# Side-chain edits at the interface of a minibinder and a DUF4402 protein

The starting design is a helical minibinder of 63 residues that lays two helices across the strands of its target, a DUF4402 domain-containing protein from Luteolibacter yonseiensis.

Target sequence: MKTITLVRLAIYASLLIGPVHAAGPAGKRFGGFAAKQTFSFRVQDRQAFESKGSATVQTFQIPTGVPKFGIGQKVKFTIGKNGQLQGPGFSLPLEQGNNGYNQYLTQATPKNPTPDTALLTKTSSGKARQVALYFFHGKKPGSRHSVTYLLK

Starting binder sequence: MDLEPFLKQSVEVLKDVEYTPEPRDVHRQLAYKLARHHGVPKKEAERQTAEFMKKLDEEQAKK

A model of the two together, with the target as the first chain:
Amino acid sequence: MKTITLVRLAIYASLLIGPVHAAGPAGKRFGGFAAKQTFSFRVQDRQAFESKGSATVQTFQIPTGVPKFGIGQKVKFTIGKNGQLQGPGFSLPLEQGNNGYNQYLTQATPKNPTPDTALLTKTSSGKARQVALYFFHGKKPGSRHSVTYLLK
Amino acid sequence: MDLEPFLKQSVEVLKDVEYTPEPRDVHRQLAYKLARHHGVPKKEAERQTAEFMKKLDEEQAKK
């Protein structure tokens, strides 16, 4: 089993990036992005689920403490100085990145308004394409919610 | 519980990413975390996650 595709892309990407430092790009890259780089995406879909007794059902209510984004709302993301995905009121460390996507995960018990997980996907040229956000809210049985956003 | 409705956004966002072990494991981790967050016991969350992953693997094989 070979990882030839990844090695081949990495070699060519390094060669193509060679002149970029003459234009003044920052040093470190984190999952293919530089610190302070920004992306803006609009909410395409929002789903929320709540646990009621032994059942989990879809709801339209977004619990207090979870960011309440409306459909069509523009949300700005910024890459932090250590490669975190930063959004409104949250900062989420990079867990892994490759040519297709970056996975951002909290390393502690999720604490609102920080999502548990963010997935940032990339175009074939490495530009940020879209984001999925997963918020886990609540600690007590029968009062737990999950809220999911898809942004493009 | 049926995990499929809860994971539509992650399936959609990763649909054009090549289905290698790395993104596959992202789906698996998220499915398990979701089930556990909503109170599904550990062994049942493992079973539900495996069922979701089987369906996802089959869908990816049609591509």

On the binder's first helix, Gln9 hydrogen-bonds to target Asp45 and Gln47, Ser10 bonds to target Tyr134, and Val13 rests on a patch that includes target Leu119, Ala132 and Leu150. The second helix runs from target Tyr101 past Phe136 and ends with the binder's His37 and His38, each of which meets several target residues.

All structures and outcomes described here are computed predictions, judged at the interface, rather than measurements. Each trial edits the best binder so far, called the template, and is compared with it.

## Leu14Phe

Leu14Phe leaves predicted affinity about the same, and the template stands. The leucine, on the first helix, lies against target Tyr101 and Leu119, whereas the phenylalanine finds no lasting partner. The leucine's packing therefore seems dispensable.

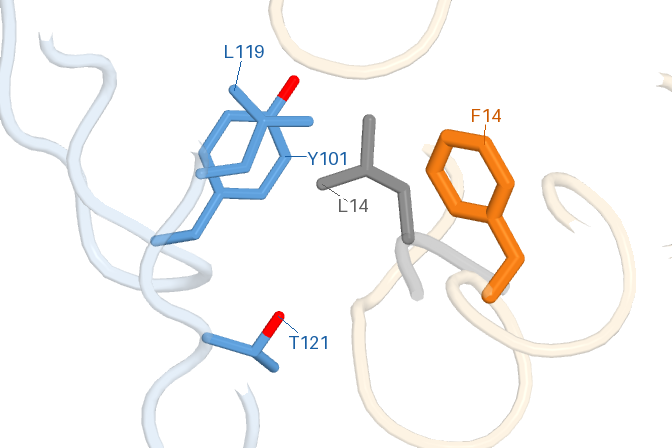
Leu14Phe beside target Tyr101, Leu119 and Thr121, with the old side chain gray, the new one orange and target residues blue. Throughout, dashed lines are the polar contacts of just the one model drawn; the discussion ignores those that don't recur across predictions.

## Met1Leu

Met1Leu comes out far behind in the prediction. The N-terminal residue keeps its contact with target Thr56 and adds Phe49, but the binder shifts, and its Ser10 loses packing and a backbone hydrogen bond with target Tyr134. That displacement may outweigh the local gain.

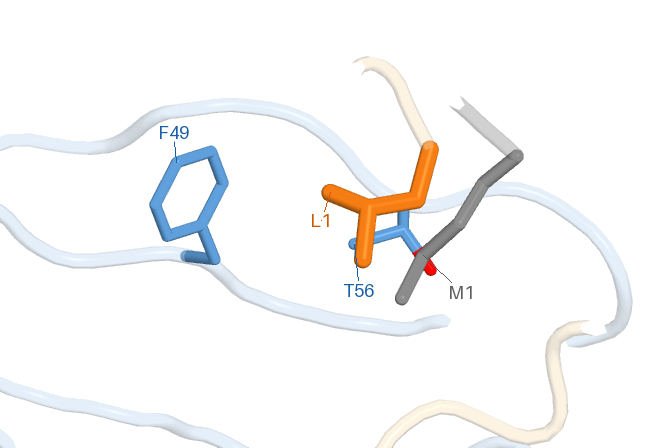
Met1Leu with target Phe49 and Thr56.

## Leu7Arg/Ser10Asn/Leu30Asp/Leu34Met

Predicted affinity is much lower with Leu7Arg/Ser10Asn/Leu30Asp/Leu34Met, and the binder cannot be placed reliably. In the template, Ser10 bonds to target Tyr134, while Leu30 and Leu34 cover target Thr117, Tyr134 and Phe136. Burying a charged aspartate on this largely aromatic surface is plausibly costly, though no edit is isolated.

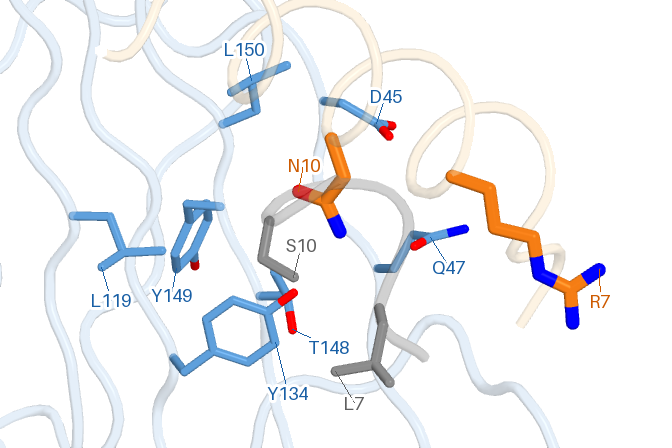
Ser10Asn and Leu7Arg, laid onto the template's pose, near target Gln47, Tyr134 and Thr148.

## Lys33Phe

Lys33Phe falls far behind in the prediction, with no dependable binding arrangement. The lysine, on the second helix, lies along target Phe136 and forms a salt bridge with Asp116. Phenylalanine replaces a flexible, charged chain with a rigid ring, and either its shape or the lost charge could be responsible.

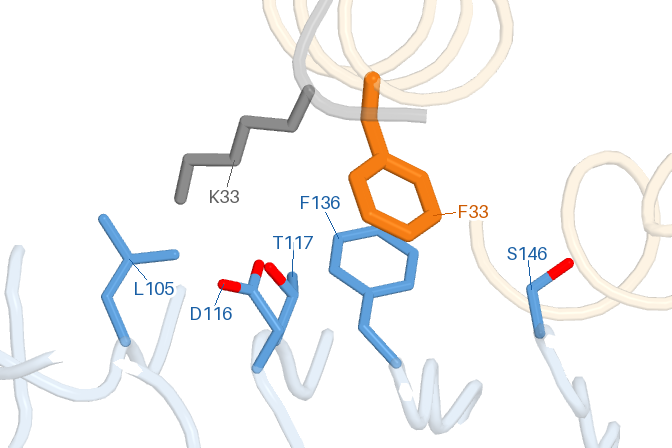
Lys33Phe, laid onto the template's pose, near target Asp116, Thr117 and Phe136.

## Arg36Lys

Arg36Lys gives much lower predicted affinity. Both side chains are positive and only graze target Arg144, so the local contacts do not explain the result. Farther away, the binder's Phe6 leaves target Thr56 and its Ser10 loses contacts with target Tyr134.

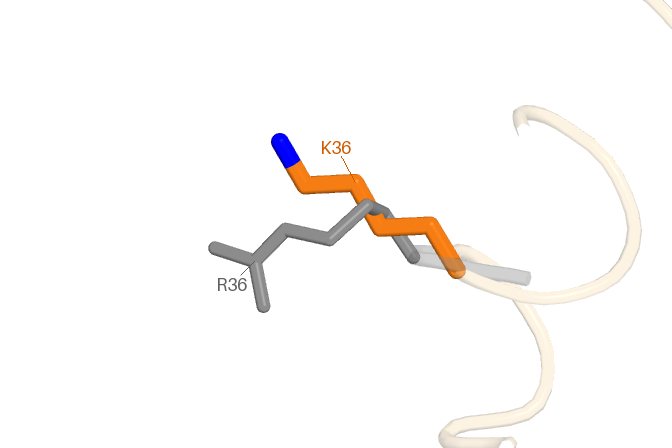
Arg36Lys, with no target residue near enough to be drawn.

## Leu14Gln/Val17Ser/Leu30Phe/Leu34Gln

With Leu14Gln/Val17Ser/Leu30Phe/Leu34Gln, the design comes out far behind in the prediction and its placement is uncertain. Three edits put polar groups where hydrophobic ones meet target Tyr101, Leu119 and Phe136, and the fourth adds bulk beside target Tyr134. Lost hydrophobic cover and crowding are both possible causes.

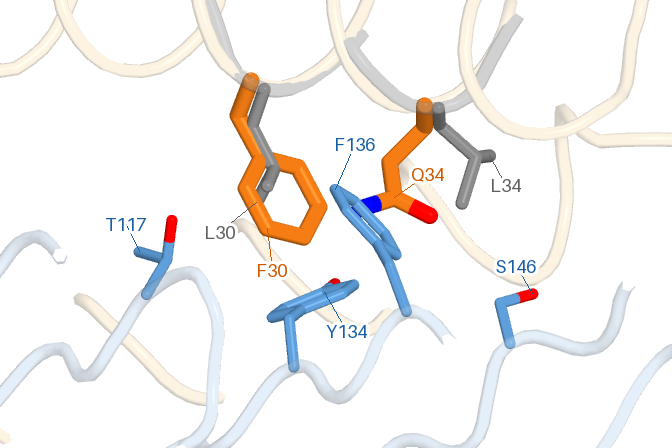
Leu30Phe and Leu34Gln, laid onto the template's pose, near target Thr117, Tyr134 and Phe136.

## Phe6Leu/Glu12Arg/Leu14Trp/Arg36Thr

Predicted affinity is far lower for Phe6Leu/Glu12Arg/Leu14Trp/Arg36Thr. The new arginine forms a salt bridge with target Asp45, and the tryptophan extends to target Thr121. However, the pose moves, binder Leu6 lacks the old contact with target Thr56, and binder Val13 leaves target Leu119. The new contacts apparently fail to compensate for reseating the first helix, and removing binder Arg36 may also contribute.

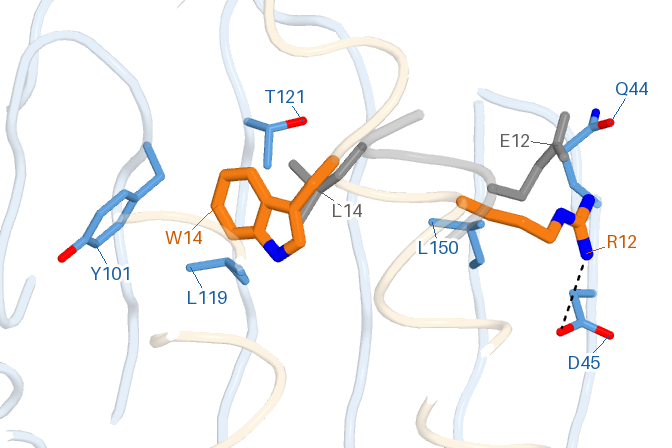
Leu14Trp and Glu12Arg near target Asp45, Tyr101, Leu119 and Leu150, with the old binder laid onto the new pose.

## His38Ser

His38Ser puts the design far behind in the prediction. The histidine nestles among target Phe49, Glu50, Thr56 and His145 and hydrogen-bonds to Ser51 and Ser146. Serine touches only target Arg144, which suggests that it is too small to fill this site.

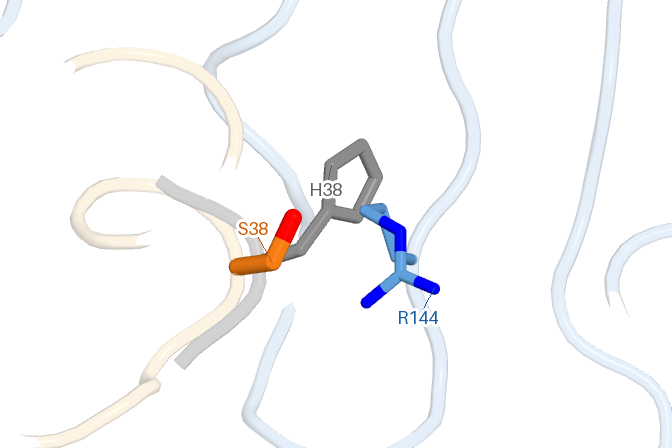
His38Ser beside target Arg144, with the old binder laid onto the new pose.

## Val17Leu

Predicted affinity is higher with Val17Leu, which joins the template. In the loop after the first helix, valine touches target Gly100 and Tyr101, while the longer leucine keeps Tyr101 and reaches Thr121. Binder Phe6 also moves from target Phe49 and Thr56 to Tyr134 and Phe136. The benefit may come from the added reach, this aromatic repacking, or both.

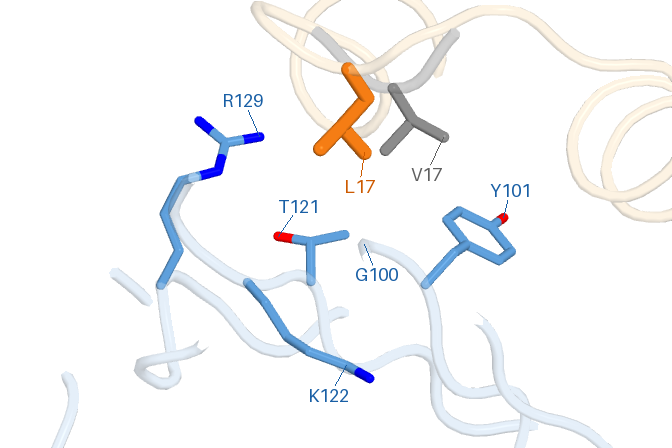
Val17Leu among target Gly100, Tyr101 and Thr121.

## Asp2Glu/Glu12Arg/Pro23Ile/His38Phe

Asp2Glu/Glu12Arg/Pro23Ile/His38Phe comes out about level in the prediction and is not kept. Binder position 12 trades a salt bridge with target Lys152 for one with Asp45, and the isoleucine adds target Leu119. Phenylalanine loses the histidine's hydrogen bonds but retains most of its packing. Set beside His38Ser, this suggests that filling the site with a ring matters, although the other edits could mask a cost.

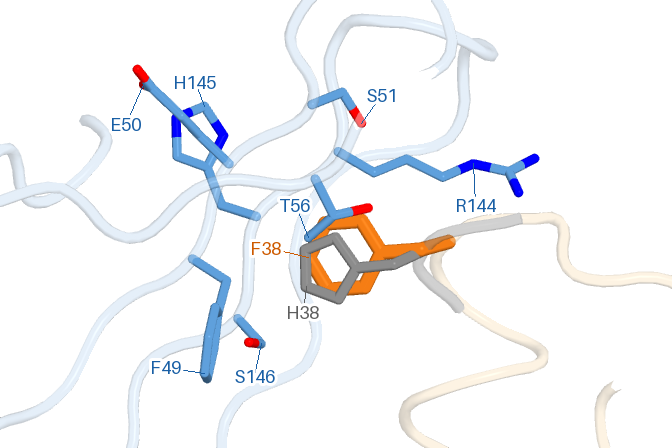
His38Phe amid target Phe49, Ser51, Thr56, His145 and Ser146.

## Phe6Tyr/Leu14Gln/Glu22Trp/Val26Ile

Phe6Tyr/Leu14Gln/Glu22Trp/Val26Ile has much lower predicted affinity. Tryptophan gives up the glutamate's hydrogen bonds to target Gln96 and Asn98, and tyrosine keeps target Tyr134 but loses Phe136 and Thr148. These losses are the likelier causes, since the isoleucine retains the valine's partners and binder Leu14 already has little contact.

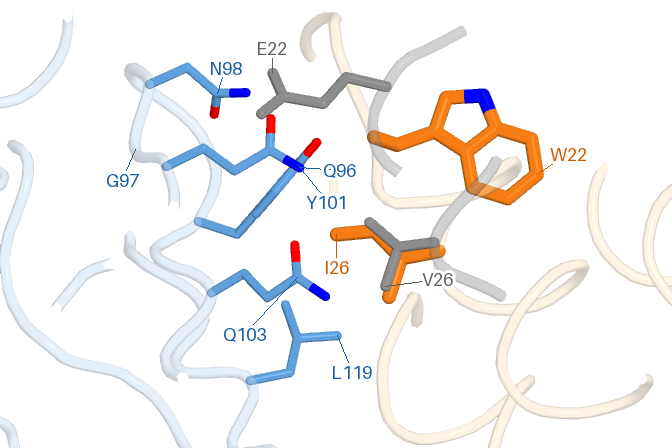
Val26Ile and Glu22Trp near target Gln96, Asn98, Tyr101 and Leu119.

## Pro23Leu

Predicted affinity is essentially unchanged by Pro23Leu, so the template stays. Near the start of the second helix, either residue rests on target Tyr101, and the larger side chain gains no new partner.

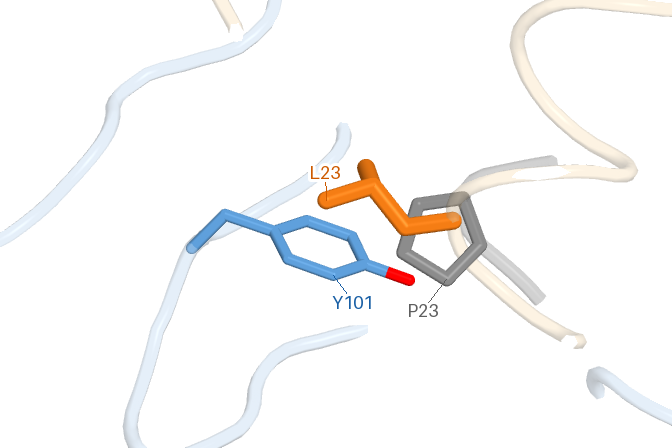
Pro23Leu beside target Tyr101.

## Glu12Leu/Pro23Leu/His27Phe/Ala35Val

Glu12Leu/Pro23Leu/His27Phe/Ala35Val comes out ahead in the prediction, and all four edits are carried forward. Binder Leu12 stays on target Leu150 while giving up the salt bridge to Lys152. Binder position 27 exchanges a hydrogen bond to target Tyr101 for packing against Leu119, and binder Gln9 gains contacts with target Gln47 and Thr148.

Matching two target leucines with nonpolar partners is a plausible source of the gain. Pro23Leu is neutral alone and binder Val35 makes no lasting target contact, but no single edit can be credited.

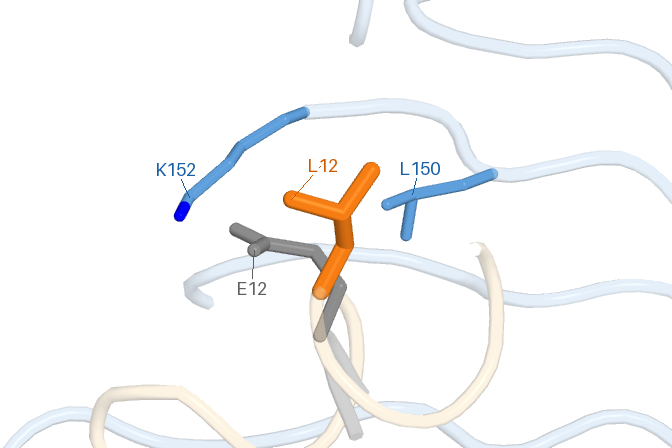
Glu12Leu with target Leu150 and Lys152.

## Asp2Asn/Leu7Tyr/Val13Thr/Ala50Lys

Asp2Asn/Leu7Tyr/Val13Thr/Ala50Lys roughly ties with the template in the prediction and is set aside. Threonine, similar in shape to valine, preserves the backbone hydrogen bond to target Gln130 and the contact with Leu150, though not that with Ala132. The other three positions have little or no contact with the target.

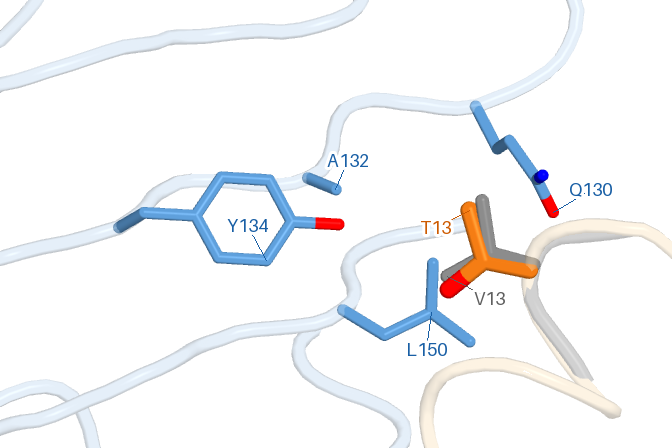
Val13Thr near target Gln130, Ala132 and Leu150.

## Leu12Ala/Leu23Gln/Leu34Ile/His37Asp

Predicted affinity is far lower with Leu12Ala/Leu23Gln/Leu34Ile/His37Asp, and no trustworthy pose emerges. The template's His37 lies against a target loop and hydrogen-bonds to the backbone of target Phe136 and His145, a role that a short, negative aspartate probably cannot fill. The other edits alter leucines that cover target Leu150, Tyr101 and Phe136, so the cause may be shared.

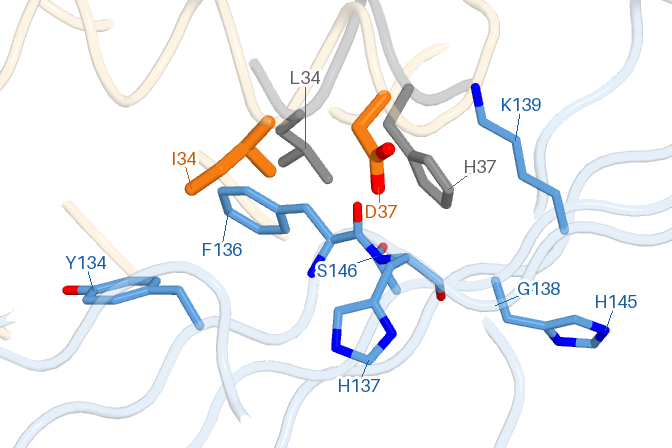
His37Asp and Leu34Ile, laid onto the template's pose, near target Phe136, His137 and His145.

## Gly39Ala

Gly39Ala makes little difference to predicted affinity and is not adopted. In the loop after the second helix, both residues merely brush target Arg144, so the added methyl group seems to have little to engage.

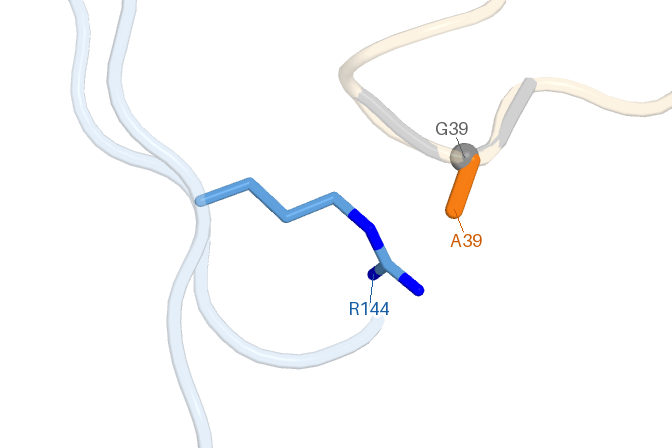
Gly39Ala beside target Arg144.

## Phe6Asn/Leu17Phe/Glu22Gln/His37Phe

Phe6Asn/Leu17Phe/Glu22Gln/His37Phe comes out behind in the prediction. Binder position 6 leaves target Tyr134, Phe136 and Thr148 for Phe49, and position 17 leaves target Gly100 and Thr121 for Lys122. Binder Phe37 still packs broadly, but its ring cannot make the histidine's hydrogen bonds to the target backbone. Any of these changes could account for the decline.

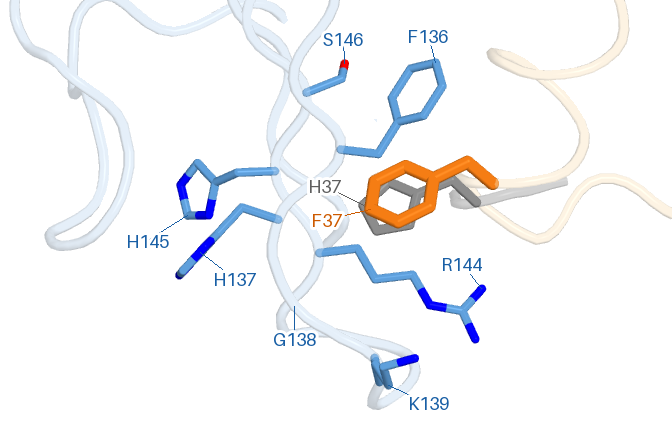
His37Phe among target Phe136, His137, Arg144 and His145.

## The resulting design and the target's preferences

The best design carries Glu12Leu/Val17Leu/Pro23Leu/His27Phe/Ala35Val. Its predicted affinity is much higher than that of the starting design, and its interface is modelled with confidence.

Final binder sequence: MDLEPFLKQSVLVLKDLEYTPELRDVFRQLAYKLVRHHGVPKKEAERQTAEFMKKLDEEQAKK

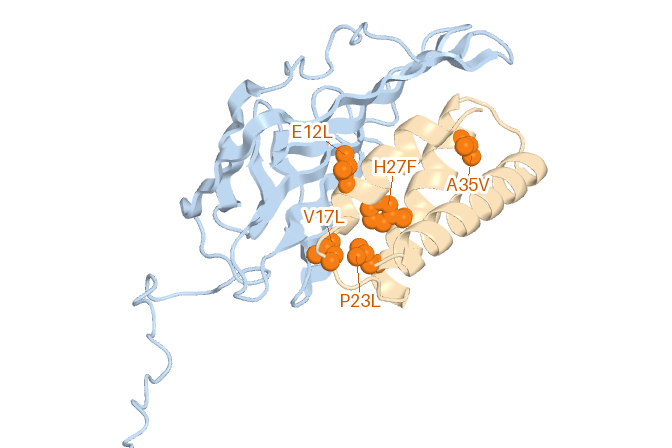
The final complex, with the target pale blue, the binder pale orange and side chains that differ from the start as orange spheres.

The predictions favor a largely nonpolar face across the target's strands. Leucine at binder position 17, reaching target Thr121, is the one improvement shown in isolation. Binder Leu12 and Phe27, on target Leu150 and Leu119, are favored as part of a group. Binder Phe6, Leu30 and Leu34 cover the patch around target Tyr134 and Phe136, and every combination that alters them falls behind.

Around this face, the favored design keeps specific polar anchors: Gln9 bonding to target Asp45 and Thr148, His37 bonding to the target backbone, and His38 filling a site where phenylalanine also appears tolerable. There is latitude at binder positions 23 and 39, and threonine appears acceptable at 13.

The predictions disfavor a small residue such as serine at binder position 38, phenylalanine at 33 and, on the evidence of combined edits, polar or charged replacements at 30 and 34 or aspartate at 37. They also caution against Met1Leu and Arg36Lys, which look conservative and sit at the edge of the interface, yet each give much lower predicted affinity.